User: The target is the FlgD Ig-like domain-containing protein from Candidatus Cloacimonas sp.

Target sequence: MEKSAPVKLDIYNIKGQKVRSLADEVYTGRIHAIDWDAKDDHGRACSSGVYYLRVISGGMSSKHKMLLIK

Starting minibinder: SIKIRPVIIFDDDGNIYVFSFLKKDGKVYINLNKDPDKVLIIDVSDKYSKEFKNYISIVKDEELREQAIQEYLEVIQ

Predicted complex (target, then binder):
Amino acid sequence: MEKSAPVKLDIYNIKGQKVRSLADEVYTGRIHAIDWDAKDDHGRACSSGVYYLRVISGGMSSKHKMLLIK
Amino acid sequence: SIKIRPVIIFDDDGNIYVFSFLKKDGKVYINLNKDPDKVLIIDVSDKYSKEFKNYISIVKDEELREQAIQEYLEVIQ
Repeated sequence: MEKSAPVKLDIYNIKGQKVRSLADEVYTGRIHAIDWDAKDDHGRACSSGVYYLRVISGGMSSKHKMLLIK
Repeated sequence: SIKIRPVIIFDDDGNIYVFSFLKKDGKVYINLNKDPDKVLIIDVSDKYSKEFKNYISIVKDEELREQAIQEYLEVIQ
């Protein structure tokens, strides 16, 4: 049985500001990989530092820390 | 160029697991995000990572764990 769900991936800085909408689409399967080019929604390079990936799917929400090193 | 690749895993129990790659200056690092208060960055460019293997063992479904391992191997090759 194939499952699919809408998945939203947003990236926030440590101040809680959203810097990138990375994905907002329907995914199938249980594992997903997507590249972030370290740019914000305006195409500008993000600074080195800590960012959070917010994962939202099917009523679930989770936040995951990522370190950007330039 | 700089590239970060989060890998997101949804298991059948509703858990979400994430690890991410950072590629910088021809080197590959992995962040194993087991604890939201910690960041563990490991250079995996030239070596097998026992830390990744231990981390991914928490994914009990064998097929899903193998898919995650293939994502890892694809990045470090």

All structures and binding changes here are computed predictions, unconfirmed by measurement. What does the binder mutation Asp61Trp do?

Reply: Asp61Trp is expected to hurt. The loop aspartate forms a salt bridge with target Arg30, whereas tryptophan finds no lasting contact. Losing that charge pair probably contributes, and the starting design remains the baseline.

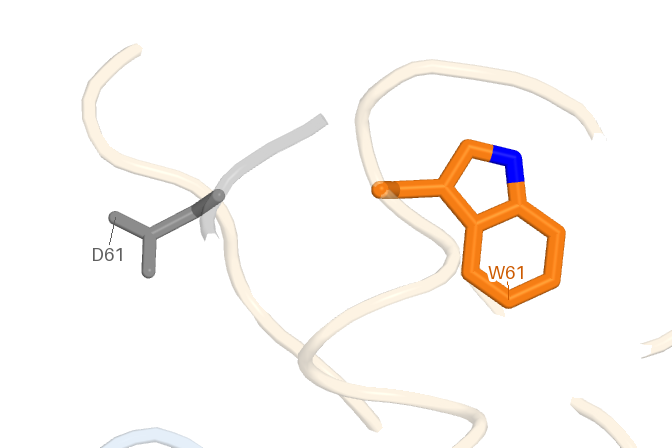
Asp61Trp, with the old side chain gray and the new orange; target residues, blue in close-ups, are too distant to appear. Each close-up shows one of several predicted models, with close polar atoms joined by dashes; the description keeps to bonds found in a majority of the models.

User: What about Phe10Tyr + Leu22Tyr + Pro36Ser + Ile41Lys?

Reply: Predicted binding is weaker, so the set is dropped. Binder Tyr22 adds a hydrogen bond to target Ile69's backbone, but position 36 loses its bond to target Lys65, and position 41 leaves target Leu67. Position 10 exchanges target Val7 and Ser57 for Tyr27 and Arg30. No single mutation can be blamed.

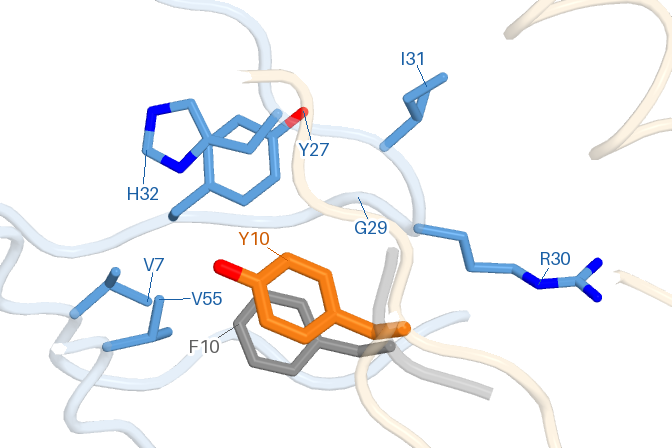
Phe10Tyr among target Val7, Tyr27, Arg30, His32 and Val55.

User: And Ile9Phe + Asp12Glu + Asp61Thr + Glu63Asn?

Reply: This combination is expected to hurt and is not kept. Binder positions 9 and 12 retain their respective target partners, Ile31 and Arg30. Position 61 again loses its salt bridge, a plausible cause.

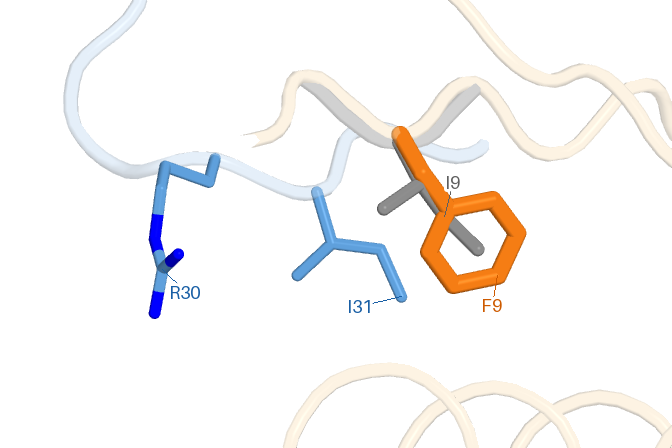
Ile9Phe beside target Arg30 and Ile31.

User: How does Leu22Pro + Lys24Glu + Pro36Phe + Val39Lys fare?

Reply: Predicted binding is far weaker, and the baseline stands. The original residues contact target Lys65, Leu67, Ile69 and Lys70. The variant cannot be placed reliably, so its contacts are unknown, though proline may disrupt the binder's second strand.

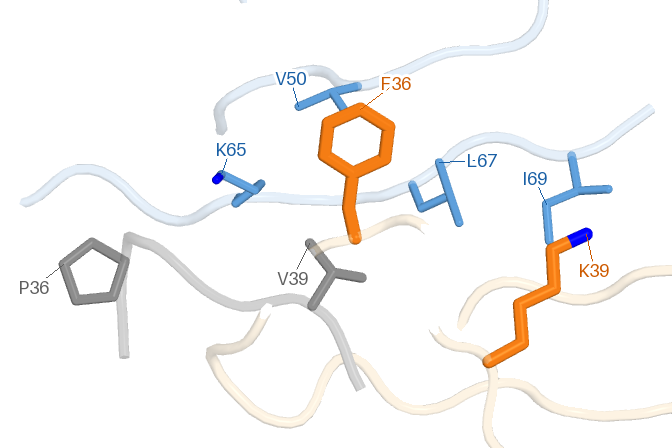
Pro36Phe + Val39Lys overlaid on the baseline pose, with target Val50, Lys65, Leu67 and Ile69.

User: What happens with Pro6Ile + Lys38Gln?

Reply: The pair is expected to help and becomes the baseline. In the binder's first strand, Ile6 keeps the backbone bond to target Ile34 and the packing against Leu53, and now reaches Met66. Loop position 38 still only grazes target Lys65. Fuller hydrophobic packing is a likely explanation, although neither mutation is tried alone.

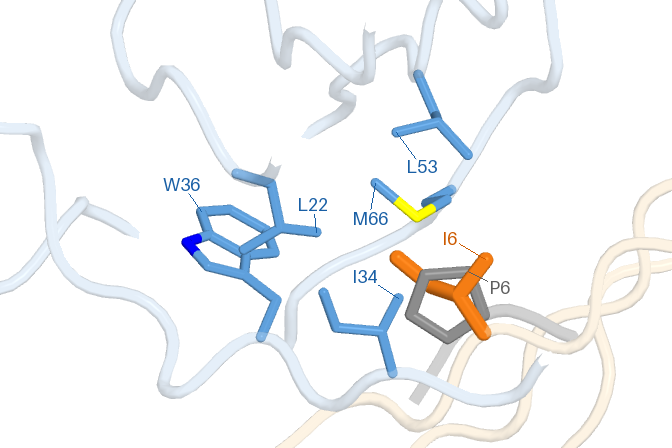
Pro6Ile with target Ile34, Trp36, Leu53 and Met66.

User: What does Leu32Asn do?

Reply: Predicted binding is much stronger, so Leu32Asn joins the baseline. This third-strand leucine has no stable target contact, and asparagine only brushes target His64, which hardly explains the gain. The effect may be indirect: binder Leu22, Tyr29 and Asn33 gain contacts with target Leu68, Ile69 and Ser62, respectively, though some others disappear.

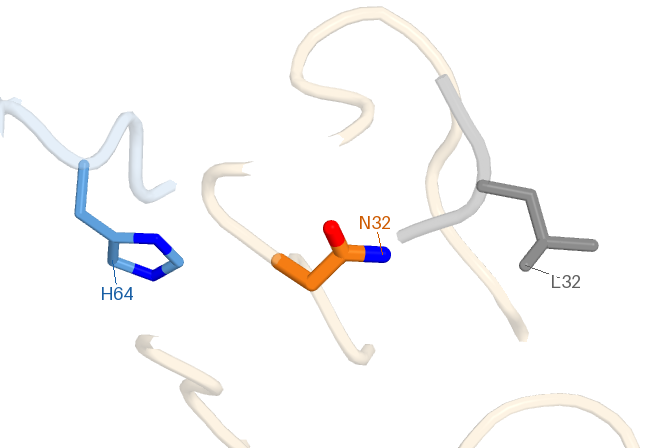
Leu32Asn near target His64.

User: How about Asn31Glu + Glu51Asp + Phe52Leu + Ala68Leu?

Reply: Together they are expected to help, and all are carried forward. Where binder Asn31 only skims the target, Glu31 forms a salt bridge with target Lys65, rests against Met66 and hydrogen bonds to Leu67's backbone. The other mutations lie in helices with little or no target contact, but may still contribute.

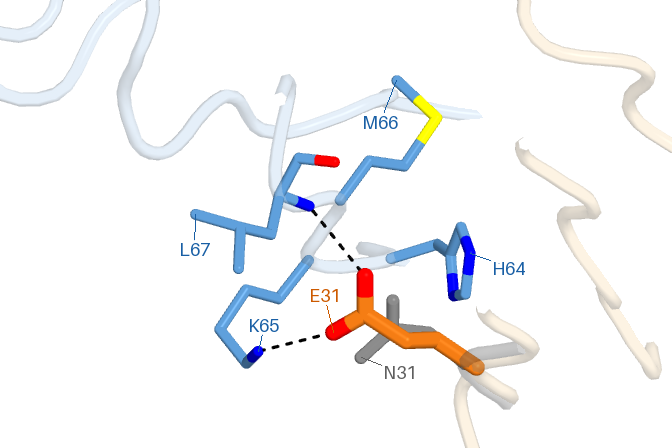
Asn31Glu alongside target His64, Lys65, Met66 and Leu67.

User: What comes of Ile8Tyr?

Reply: Predicted binding is about the same, so the baseline keeps Ile8. Tyrosine preserves the packing against target Leu9 and the backbone bond to His32, while trading Val55 for packing with Val7, Tyr27 and His32. This first-strand site seems to accept either bulky side chain.

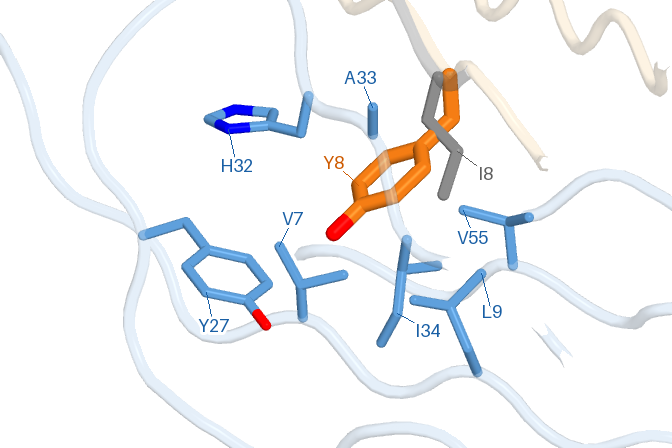
Ile8Tyr among target Val7, Leu9, Tyr27, His32 and Val55.

User: And Tyr29Asp?

Reply: Tyr29Asp is expected to hurt badly and is discarded. The third-strand tyrosine lies against target Ile69, a contact the short, charged aspartate gives up. The binder also shifts, its first strand losing target Met66 and Leu68. The ring may therefore hold this end of the interface in place.

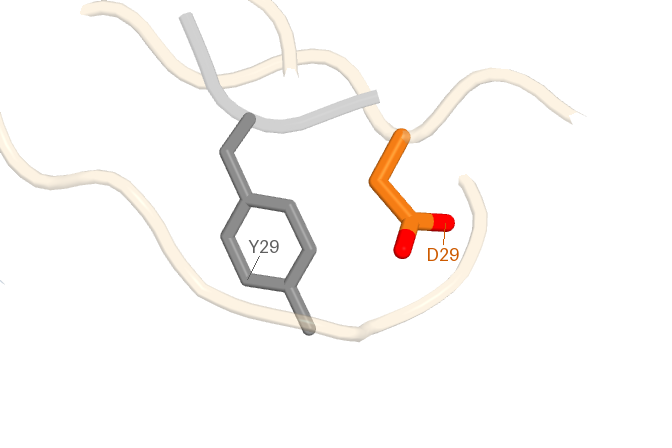
Tyr29Asp, with no target residue near enough to draw.

User: What is the effect of Ser20Pro + Leu22Tyr?

Reply: Predicted binding is much weaker, leaving the baseline unchanged. Binder position 20 loses its hydrogen bond to target His64, and position 22 moves from target Leu68 and Ile69 to Leu67. Binder Tyr29 also loses its contact. Proline, lacking a backbone NH, may distort the second strand, but this trial does not isolate it.

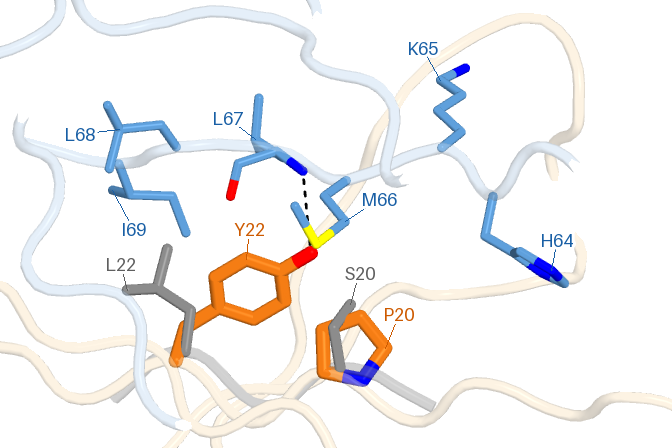
Ser20Pro + Leu22Tyr beside target His64 through Ile69.

User: What about Phe10Met + Leu64Met?

Reply: Little change in binding is expected, and neither is kept. Binder Met10 retains target Val7 and the backbone bond to Arg30, but loses His32 and Ser57. In the binder's second helix, Met64 keeps target Arg30 and loses Ile31. Those lost contacts appear dispensable here.

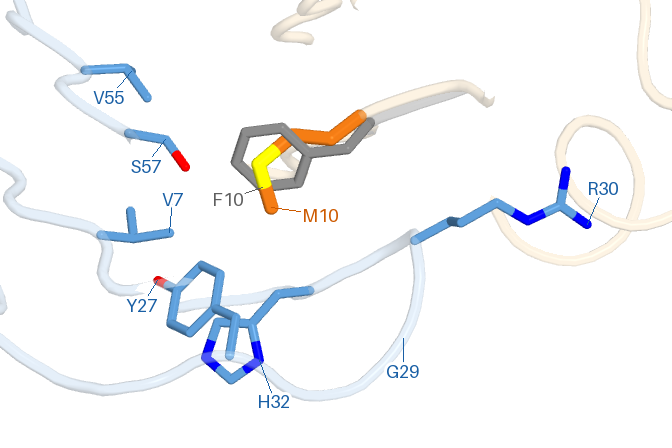
Phe10Met with target Val7, Arg30, His32 and Ser57.

User: How does Glu31Leu compare?

Reply: Predicted binding is essentially unchanged, so binder Glu31 stays. Leucine replaces the salt bridge and hydrogen bond with packing against target Lys65 and Leu67. This suggests the charge is not essential, and cautions against crediting the earlier gain to that salt bridge.

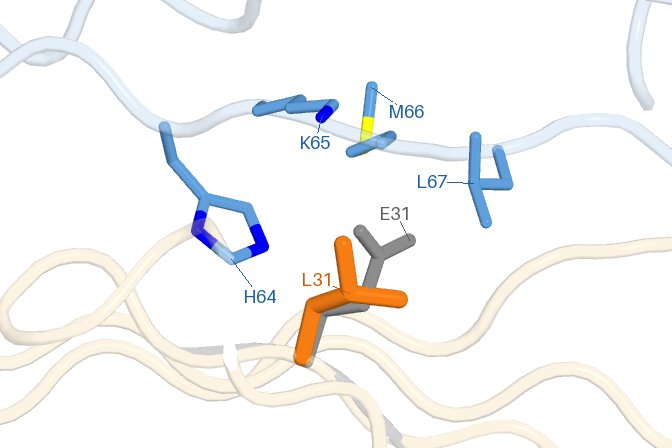
Glu31Leu next to target His64, Lys65, Met66 and Leu67.

User: And Ile9Val + Phe10Tyr + Ser20Phe + Pro36Ser?

Reply: These are expected to hurt and are set aside. Binder Val9 still meets target Ile31, but binder Tyr10 loses target Val7, His32 and Ser57. Position 36 loses a faint contact. Binder Phe20 packs more widely yet forfeits the hydrogen bond to target His64, and may crowd binder Ile4 and Ile6, which both lose target Met66.

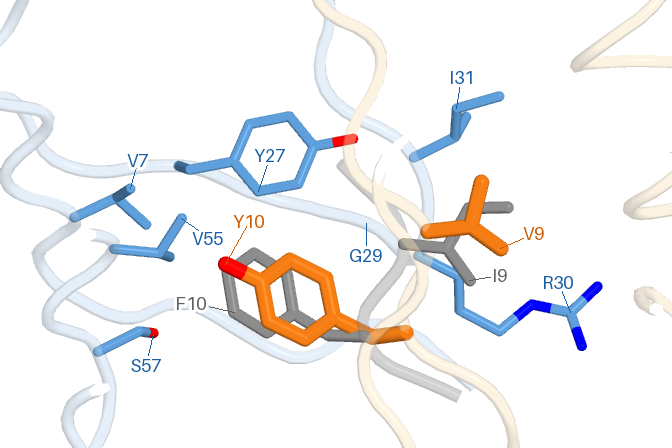
Ile9Val + Phe10Tyr with target Val7, Tyr27, Arg30, Ile31 and Ser57.

User: What does Glu63Asn do alone?

Reply: It is expected to make little difference, and the baseline holds. The helix glutamate's salt bridge with target Arg30 disappears. Binder Asp12 and Asp61 also pair with that arginine, perhaps making this charge redundant.

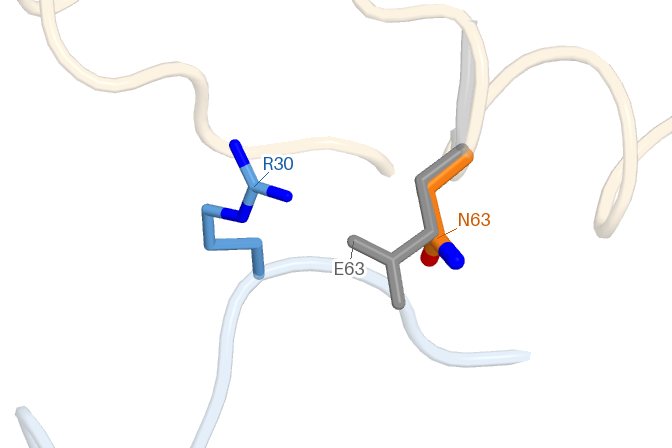
Glu63Asn near target Arg30.

User: What happens with Ile8Ala + Glu31Pro?

Reply: Predicted binding is weaker, so both are rejected. Binder Ala8 keeps its backbone bond but no longer reaches target Leu9 or Val55, while binder Pro31 merely grazes target His64 and Lys65. Since both sites tolerate other replacements, lost bulk at 8 or a strand disturbed by proline could be responsible.

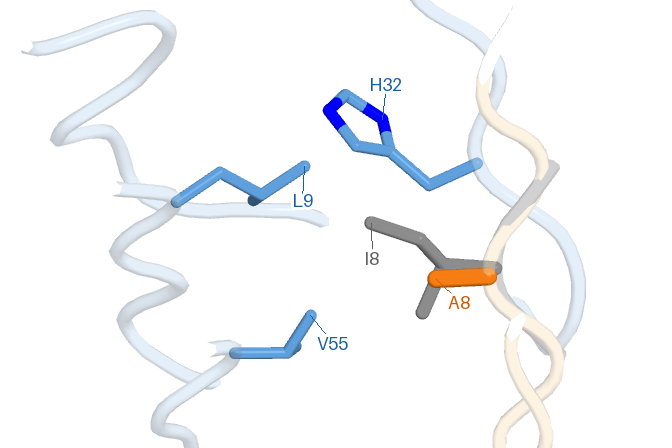
Ile8Ala with target Leu9, His32 and Val55.

User: How about Lys3Ala + Ile6Val + Asn32Glu + Asp61Ala?

Reply: This set is expected to hurt greatly and is not adopted. Binder positions 3 and 61 lose salt bridges with target Asp35 and Arg30, although the former gains a backbone bond to target Trp36. Binder Val6 falls short of target Met66, and position 32 no longer brushes target His64. Several losses may add up.

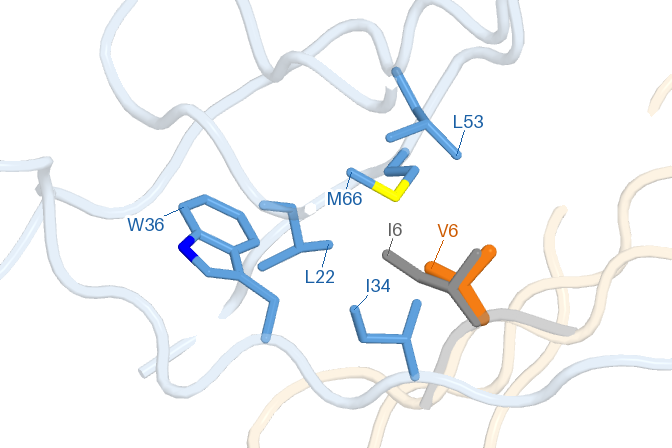
Ile6Val with target Ile34, Trp36, Leu53 and Met66.

User: Which design is best overall?

Reply: It carries Pro6Ile + Asn31Glu + Leu32Asn + Lys38Gln + Glu51Asp + Phe52Leu + Ala68Leu. Its predicted binding is far stronger than the starting design's, with a confidently modelled interface.

Final sequence: SIKIRIVIIFDDDGNIYVFSFLKKDGKVYIENNKDPDQVLIIDVSDKYSKDLKNYISIVKDEELREQLIQEYLEVIQ

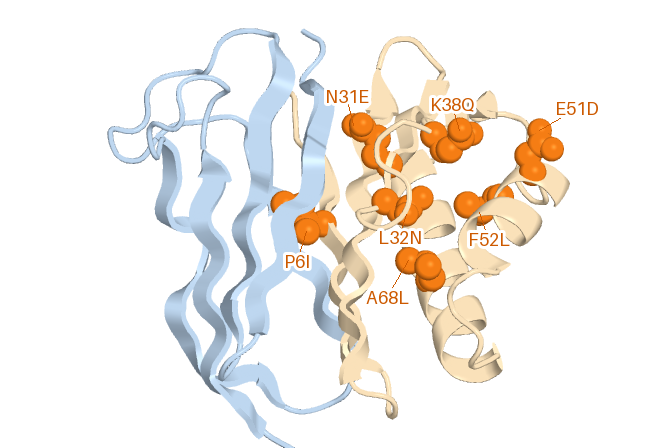
The final complex, target pale blue and binder pale orange, with mutated side chains as orange spheres.

User: What does this target want from a binder?

Reply: The predictions favor a strand whose positions 4, 6, 8 and 10 pair with the backbone of target Trp36, Ile34, His32 and Arg30. Sizeable hydrophobic side chains there cover target Val7, Leu9, Leu53, Val55 and Met66.

Along target Ser62 to Ile69, they favor small polar binder residues at 20 and 33, and hydrophobic packing from binder Leu22 and Tyr29. Asparagine at 32 gives the clearest single gain, while 31 accepts glutamate or leucine. Target Arg30 appears to want an acidic partner at binder position 61, with the charge at 63 optional.

They disfavor removing binder Asp61 or putting aspartate at 29. Prolines in the binder's strands, alanine at 8 and tyrosine at 10 also look unfavorable, though that evidence comes only from combined mutations.